A helical minibinder against a crustacean glutathione S-transferase

The target was glutathione S-transferase from Pleocyemata: MSPVLGYWKDRCLAQSIRLLLAYKGVEYEDKQYEIGDPPDYDRTCWLSVKYKLELDFPNLPYYIDGDVKISQSVAILRYLGCRYGLEGGTEVERRRIDVLVNQAMDMEDQMLDVCYFNYDRKPQYLKELPRQIKQYCDFLGDRPWFAGETLTFADFLIYEFLDQHRVLDPTCLDAAPPLQRFITRLEALPPVREYMASPSFMTAPLFNKHSAYEIEQRAKKAAQKKK

The starting binder had 93 residues: MTLLQKLAYRLEYLAELFDDVFFNPEEYSAAYIRRLREEVESLKRKFRRAAADDKDMSENERLYINEMIGWLEAMIRKLSEYEARVEAEERRR

Structure prediction before any mutation:
């Protein structure tokens, strides 16, 4: 029975997992729950199954792989890293992964707060972004991957994190050539390249329909069609 | 934390309670549903007040507030329907 990844029909916390699964060529069901249109924003499609999946902590994203039933996006990534040899091997690599993952999730929380609830702070967030981008650039250093010489699950997390920020500000990596090279390196991995060229690859939306960001994107798209 | 941010967090909380009622209406009394509807109506008024009080509010913030008011109105309509249905069922006994 194929594994199932469950999430909303957007990128957010699931896209890094989709990238990792595609890289390893894992056959799985990408179960995408779609929130209903405004004004209802109906969530029944998820709620009807939420407590029937036998998850210890019912939430999205979730991953079901036989008897393994887990939620929490980083836990899913780490599980897949261990299962498919993308977990790092040395204490140094594991320590680098742990620091990086926690830092990236803290920053992701800040981005989500701005994009969902406090969009007026977007200019301030983007003004401070170059300093934080430099920290990731320095952390990568001359290494091909963030943990070191080997690709790990953390690289897929950071790739998606960086790409979401490129969607918010296409210029955010202009002063960070090492990160640009990292992105190119990951996109050049043959299974990733093939996935990104496929109709299954999701470029939008980033977030749920009721987020301030996606509300603005729909309004902009509607205005463009009316010319 | 800004006022709009506090209102948005409150909205997410009330939306979760709304989802529980919507999916499991038989587990809630008419009195509970009425109380939730009143909380949602109170929050809607606070969103309207926030827009009225801030002359410098950005176009994007006004768009967001209008969308949230619409969502709150949809919840109120549904909660009113459930309240009436459950009240009728309670009267049959």

The site combined the target's loop from P38 to R43, the adjoining helical residues T44, L47 and S48, a patch from D113 to D120, and a stretch from H210 to A219. The binder met it with its first and third helices. All structures and binding changes here were predicted by computer, with nothing measured at the bench. Each design carried mutations in the binder and was compared with its parent, the best design up to that point.

The first design changed F to R at position 23 and L to M at position 63, and predicted affinity was lower. Binder F23 had rested against target L47 and S48, whereas the arginine lay against Y51. The methionine shifted from target I215 to A219. Either lost contact could have contributed, and the starting design remained the parent.

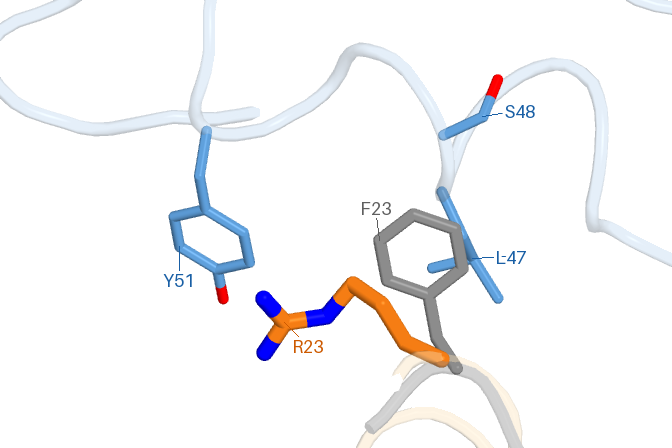
F to R at position 23 near target L47, S48 and Y51, with the old side chain gray, the new one orange and target residues blue. In every panel, a dashed line is a polar contact in that particular model; the description keeps to bonds found in a majority of the models.

With T to Y at position 2 and F to Q at position 23, predicted affinity was essentially unchanged. The threonine had only grazed target N118, and the tyrosine found no lasting partner. The glutamine kept target L47 but let go of S48, suggesting that position 23 did not require an aromatic ring.

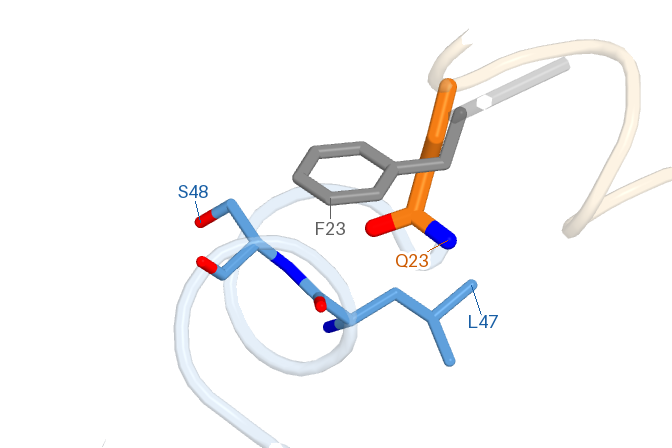
F to Q at position 23, with target L47 and S48.

Changing D to W at position 19 and L to Y at position 63 made predicted affinity far lower. Binder D19 had formed a salt bridge with target R43 and touched L47, while binder L63 had met target I215. The mutant could not be placed reliably, so lost charge pairing and crowding by the larger rings were only possible explanations.

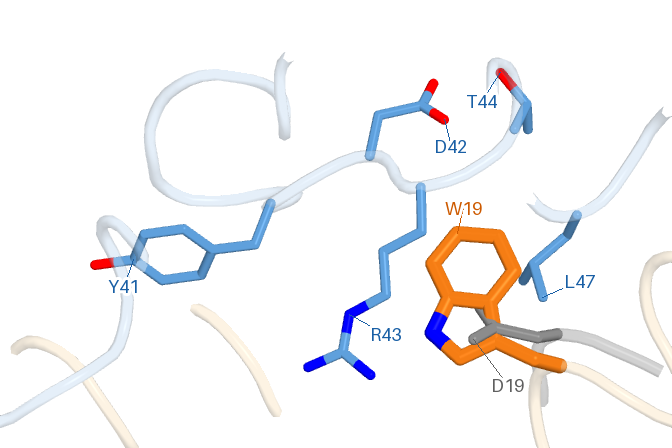
D to W at position 19, with target Y41, D42, R43, T44 and L47.

Next came F to L at position 22 and E to M at position 67, with little effect on predicted affinity. Both residues at position 22 only brushed the target. The methionine gave up the glutamate's hydrogen bond to target Y41, but kept I215 and reached P38, perhaps compensating through nonpolar contact.

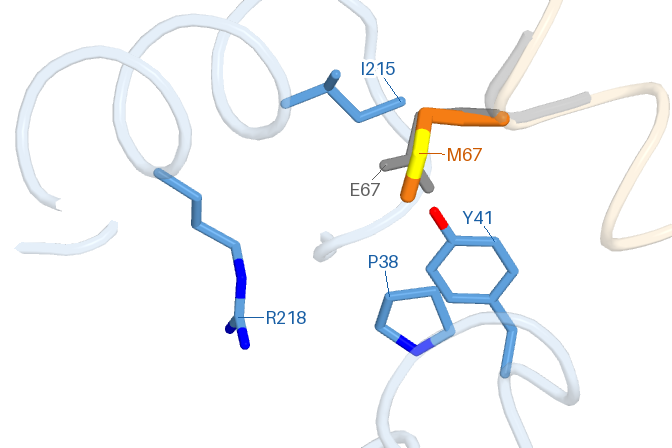
E to M at position 67, with target P38, Y41, I215 and R218.

Pairing A to G at position 15 with F to L at position 22 also left predicted affinity about level. The alanine's backbone hydrogen bond to target R43 faded to a light touch, and this time the leucine settled against target T44. The starting design was still the parent.

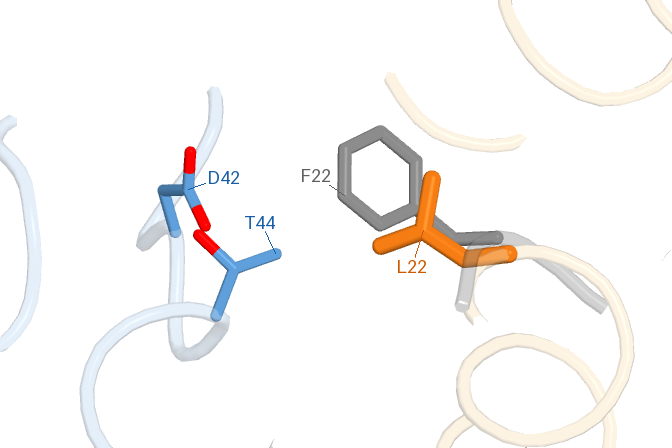
F to L at position 22, with target D42 and T44.

Predicted affinity fell after L to F at position 4 and A to D at position 8. Neither residue at position 4 engaged the target consistently. The aspartate, like the alanine, lay against target F117. Pressing a carboxylate against an aromatic ring tends to be costly, which made it the likelier, though unproven, cause.

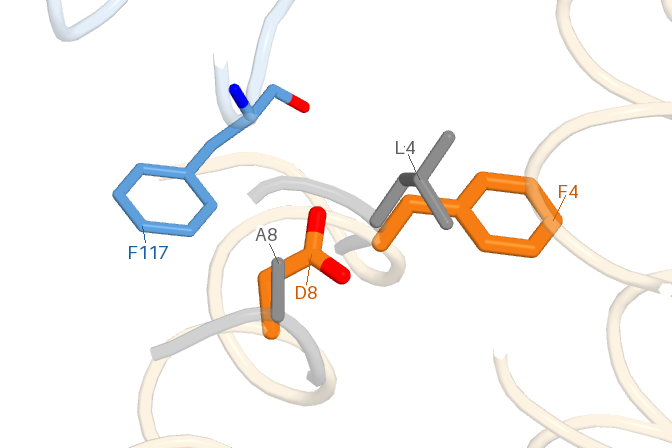
A to D at position 8 and L to F at position 4, with target F117.

The following design changed Q to R at position 5 and E to L at position 61, and predicted affinity was higher. The arginine turned a hydrogen bond with target D113 into a salt bridge and stayed against N118, though without the glutamine's hydrogen bond there. The leucine still touched target D120, but no longer put a negative charge beside it. Both mutations suited this acidic patch, and both were carried into the new parent.

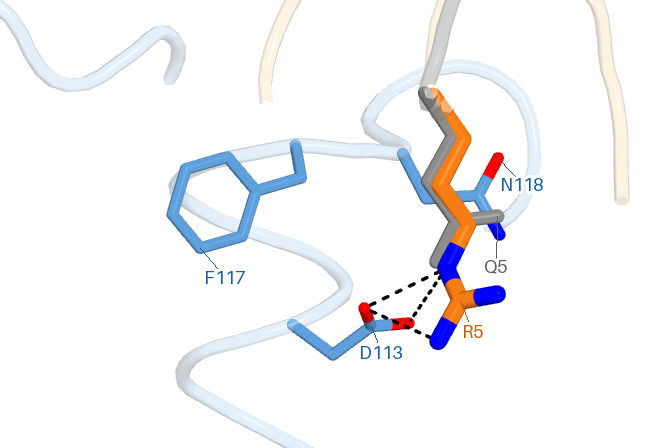
Q to R at position 5, with target D113, F117 and N118.

Y to F at position 9, together with L to V at position 61, barely moved predicted affinity. The phenylalanine kept target F117 while losing the tyrosine's hydrogen bond to D113, and the valine still reached target D120. The hydroxyl appeared dispensable.

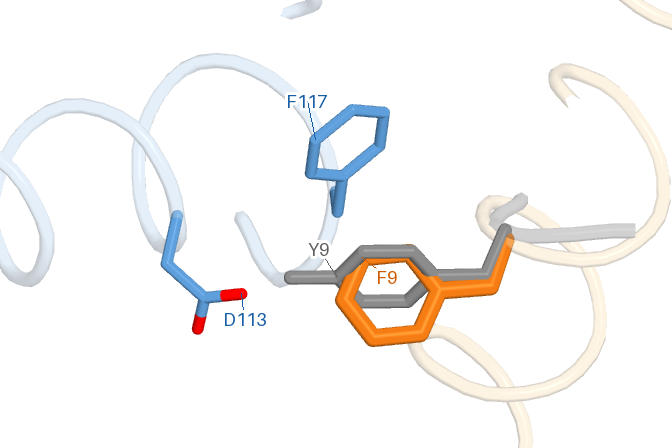
Y to F at position 9, with target D113 and F117.

F to M at position 23 and L to I at position 63 raised predicted affinity. The methionine covered target T44, L47 and S48, as the phenylalanine had in the parent. The isoleucine moved from target I215 to A219, and binder L61 drew back from target D120. These contacts did not clearly explain the gain, although a flexible methionine might have fitted more comfortably. This design became the parent.

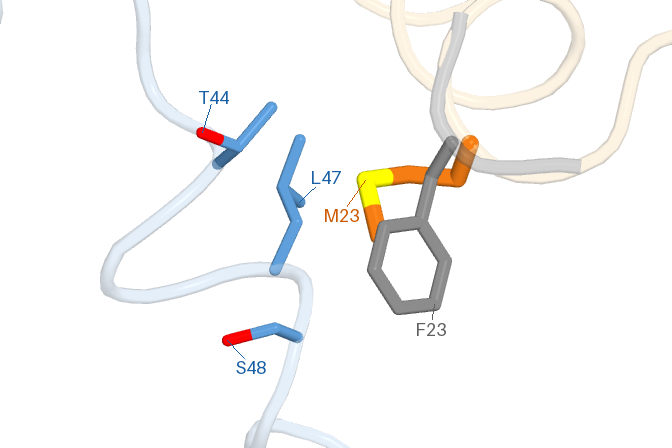
F to M at position 23, with target T44, L47 and S48.

Predicted affinity held steady with M to L at position 1 and A to S at position 8. Position 1 stayed clear of the interface, and the serine took the alanine's place against target F117. A small, uncharged polar group was apparently acceptable where aspartate had been suspect.

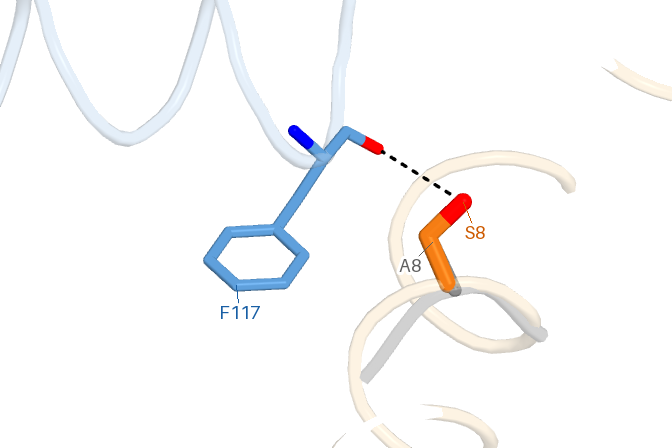
A to S at position 8, with target F117.

L to I at position 61 and E to R at position 67 gave much the same predicted affinity as the parent. The isoleucine met target Y119 and D120, where the leucine had only skimmed D120. The arginine traded the hydrogen bond to target Y41 for contact with P38 and retained I215. As with methionine, a long side chain seemed sufficient, whatever its charge.

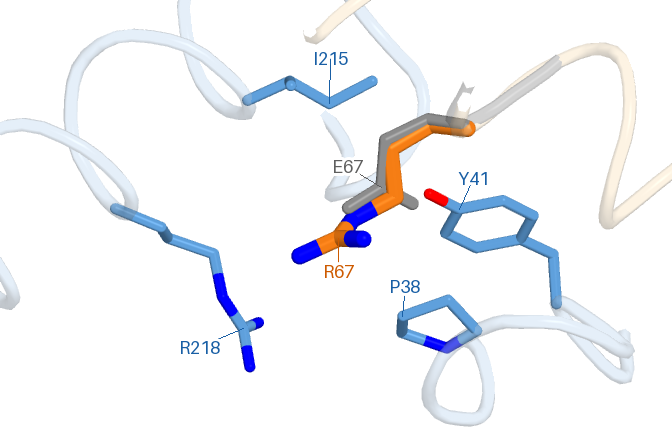
E to R at position 67, with target P38, Y41, I215 and R218.

Changing R to H at position 5 and A to E at position 15 lowered predicted affinity. The histidine touched target F117 and N118 but offered D113 a hydrogen bond in place of the salt bridge. The new glutamate paired with target R43, while binder E12 lost its own salt bridge to that residue. The added acid may simply have competed for an arginine that was already engaged.

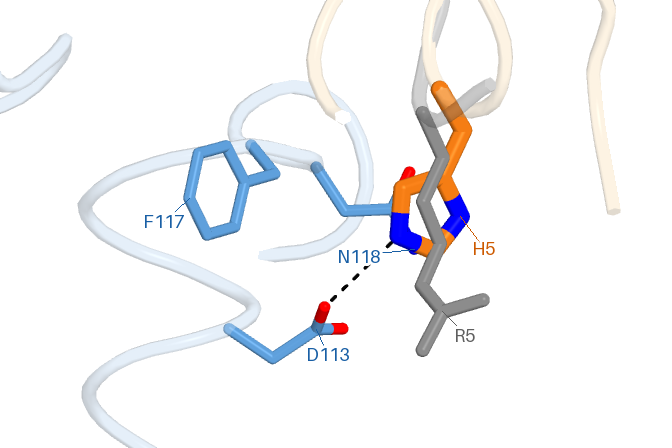
R to H at position 5, with target D113, F117 and N118.

For Y to I at position 9 and I to V at position 63, predicted affinity was comparable to the parent's. The isoleucine maintained contact with target F117 without a ring or a hydrogen bond to D113. The shorter valine only just reached target I215 and A219, so close contact there seemed optional.

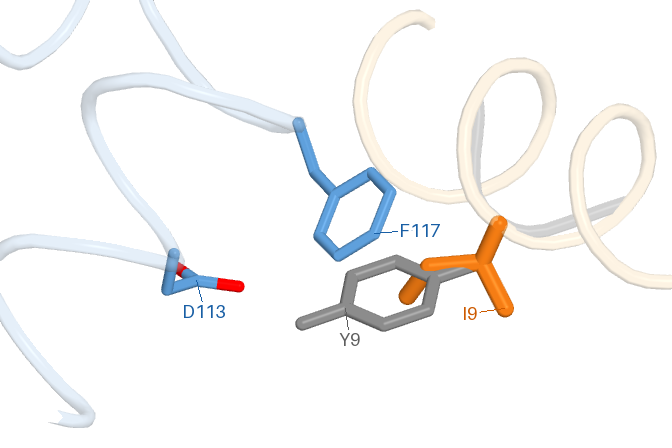
Y to I at position 9, with target D113 and F117.

R to Q at position 5 and F to E at position 22 made no appreciable difference to predicted affinity. The restored glutamine hydrogen bonded to target D113, and the glutamate stayed against target T44 despite lying near acidic D42. This cast doubt on the arginine's salt bridge as the source of the earlier gain.

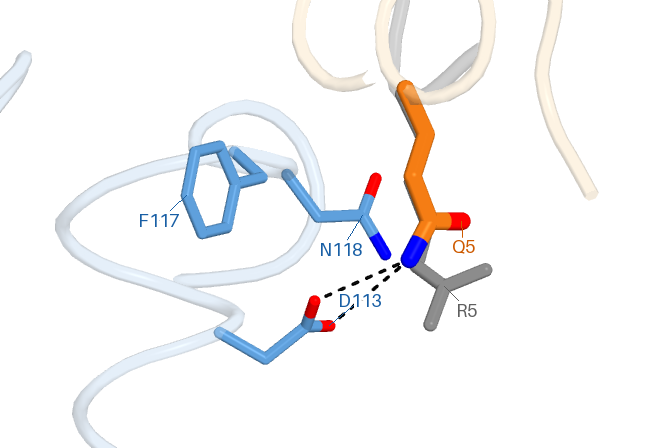
R to Q at position 5, with target D113, F117 and N118.

After Y to H at position 9 and E to F at position 12, predicted affinity was again similar. The histidine preserved the contacts with target D113 and F117. The phenylalanine lost the glutamate's salt bridge to target R43 but nestled among Y116, F117 and H210, while binder E67 gained a salt bridge to target R218. Gains and losses may have balanced.

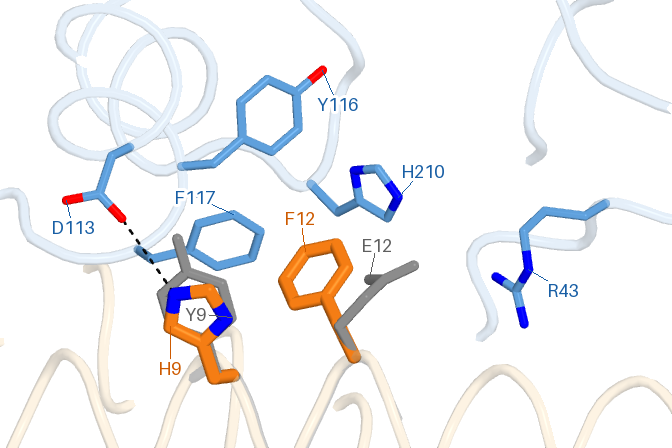
E to F at position 12 and Y to H at position 9, with target R43, D113, Y116, F117 and H210.

R to S at position 5 with F to Y at position 22 left predicted affinity near that of the parent. The serine gave up target D113 and hydrogen bonded to N118. The tyrosine kept target T44 and added a hydrogen bond to D42. Again, the salt bridge at position 5 looked replaceable.

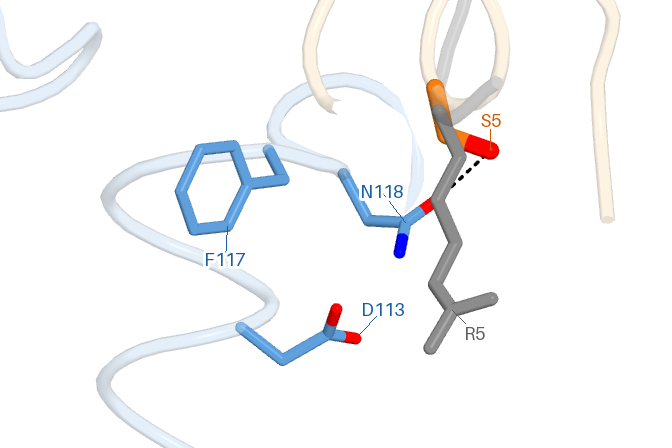
R to S at position 5, with target D113, F117 and N118.

With D to K at position 19 and E to P at position 67, predicted affinity dropped sharply. No dependable binding arrangement emerged. The lysine would have put a positive charge where the aspartate had paired with target R43. The proline removed a side chain that met target Y41 and I215, and could have distorted the binder's third helix. Either might have been enough.

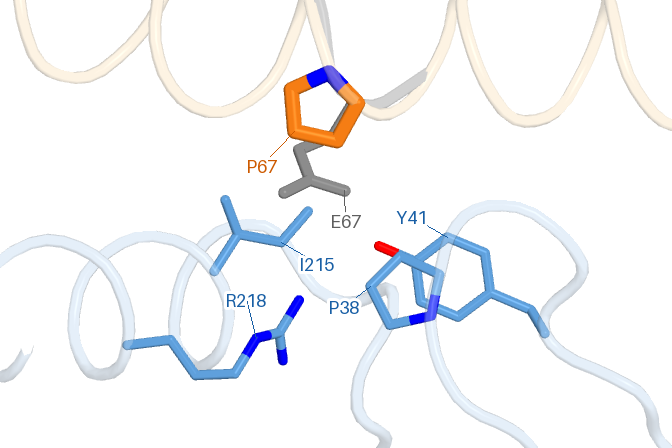
E to P at position 67, laid onto the parent's pose, with target P38, Y41, I215 and R218.

The best design therefore carried Q to R at position 5, F to M at position 23, E to L at position 61 and L to I at position 63. Its interface was modelled confidently, and its predicted affinity was far higher than at the start.

Its sequence was: MTLLRKLAYRLEYLAELFDDVFMNPEEYSAAYIRRLREEVESLKRKFRRAAADDKDMSENLRIYINEMIGWLEAMIRKLSEYEARVEAEERRR

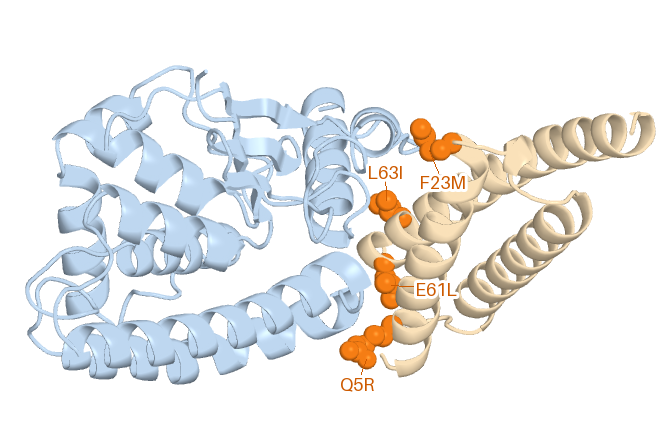
The final complex, with the target pale blue, the binder pale orange and side chains that differ from the start as orange spheres.

On the binder's first helix, the predictions favored keeping D19 opposite target R43, although both losses of that aspartate came with another disruptive candidate. They favored a small, uncharged residue at position 8 and a ring or sizeable nonpolar group at position 9, both against target F117. Position 12 could either pair with target R43 or join the nearby aromatics. Methionine suited position 23, over target T44, L47 and S48, and position 5 accepted arginine, glutamine or serine near target D113 and N118.

On the third helix, they favored a nonpolar residue in place of glutamate at position 61, near target D120, a compact branched one at 63, and a long side chain at 67 against target I215. Binder N60, Y64, W71 and A74 met target E216, I215, Y41 and P39 respectively, but were never mutated. The choices to avoid, each seen only in a pair, were aspartate at 8, tryptophan or lysine at 19, tyrosine at 63 and proline at 67, along with the combinations of histidine at 5 with glutamate at 15, and arginine at 23 with methionine at 63.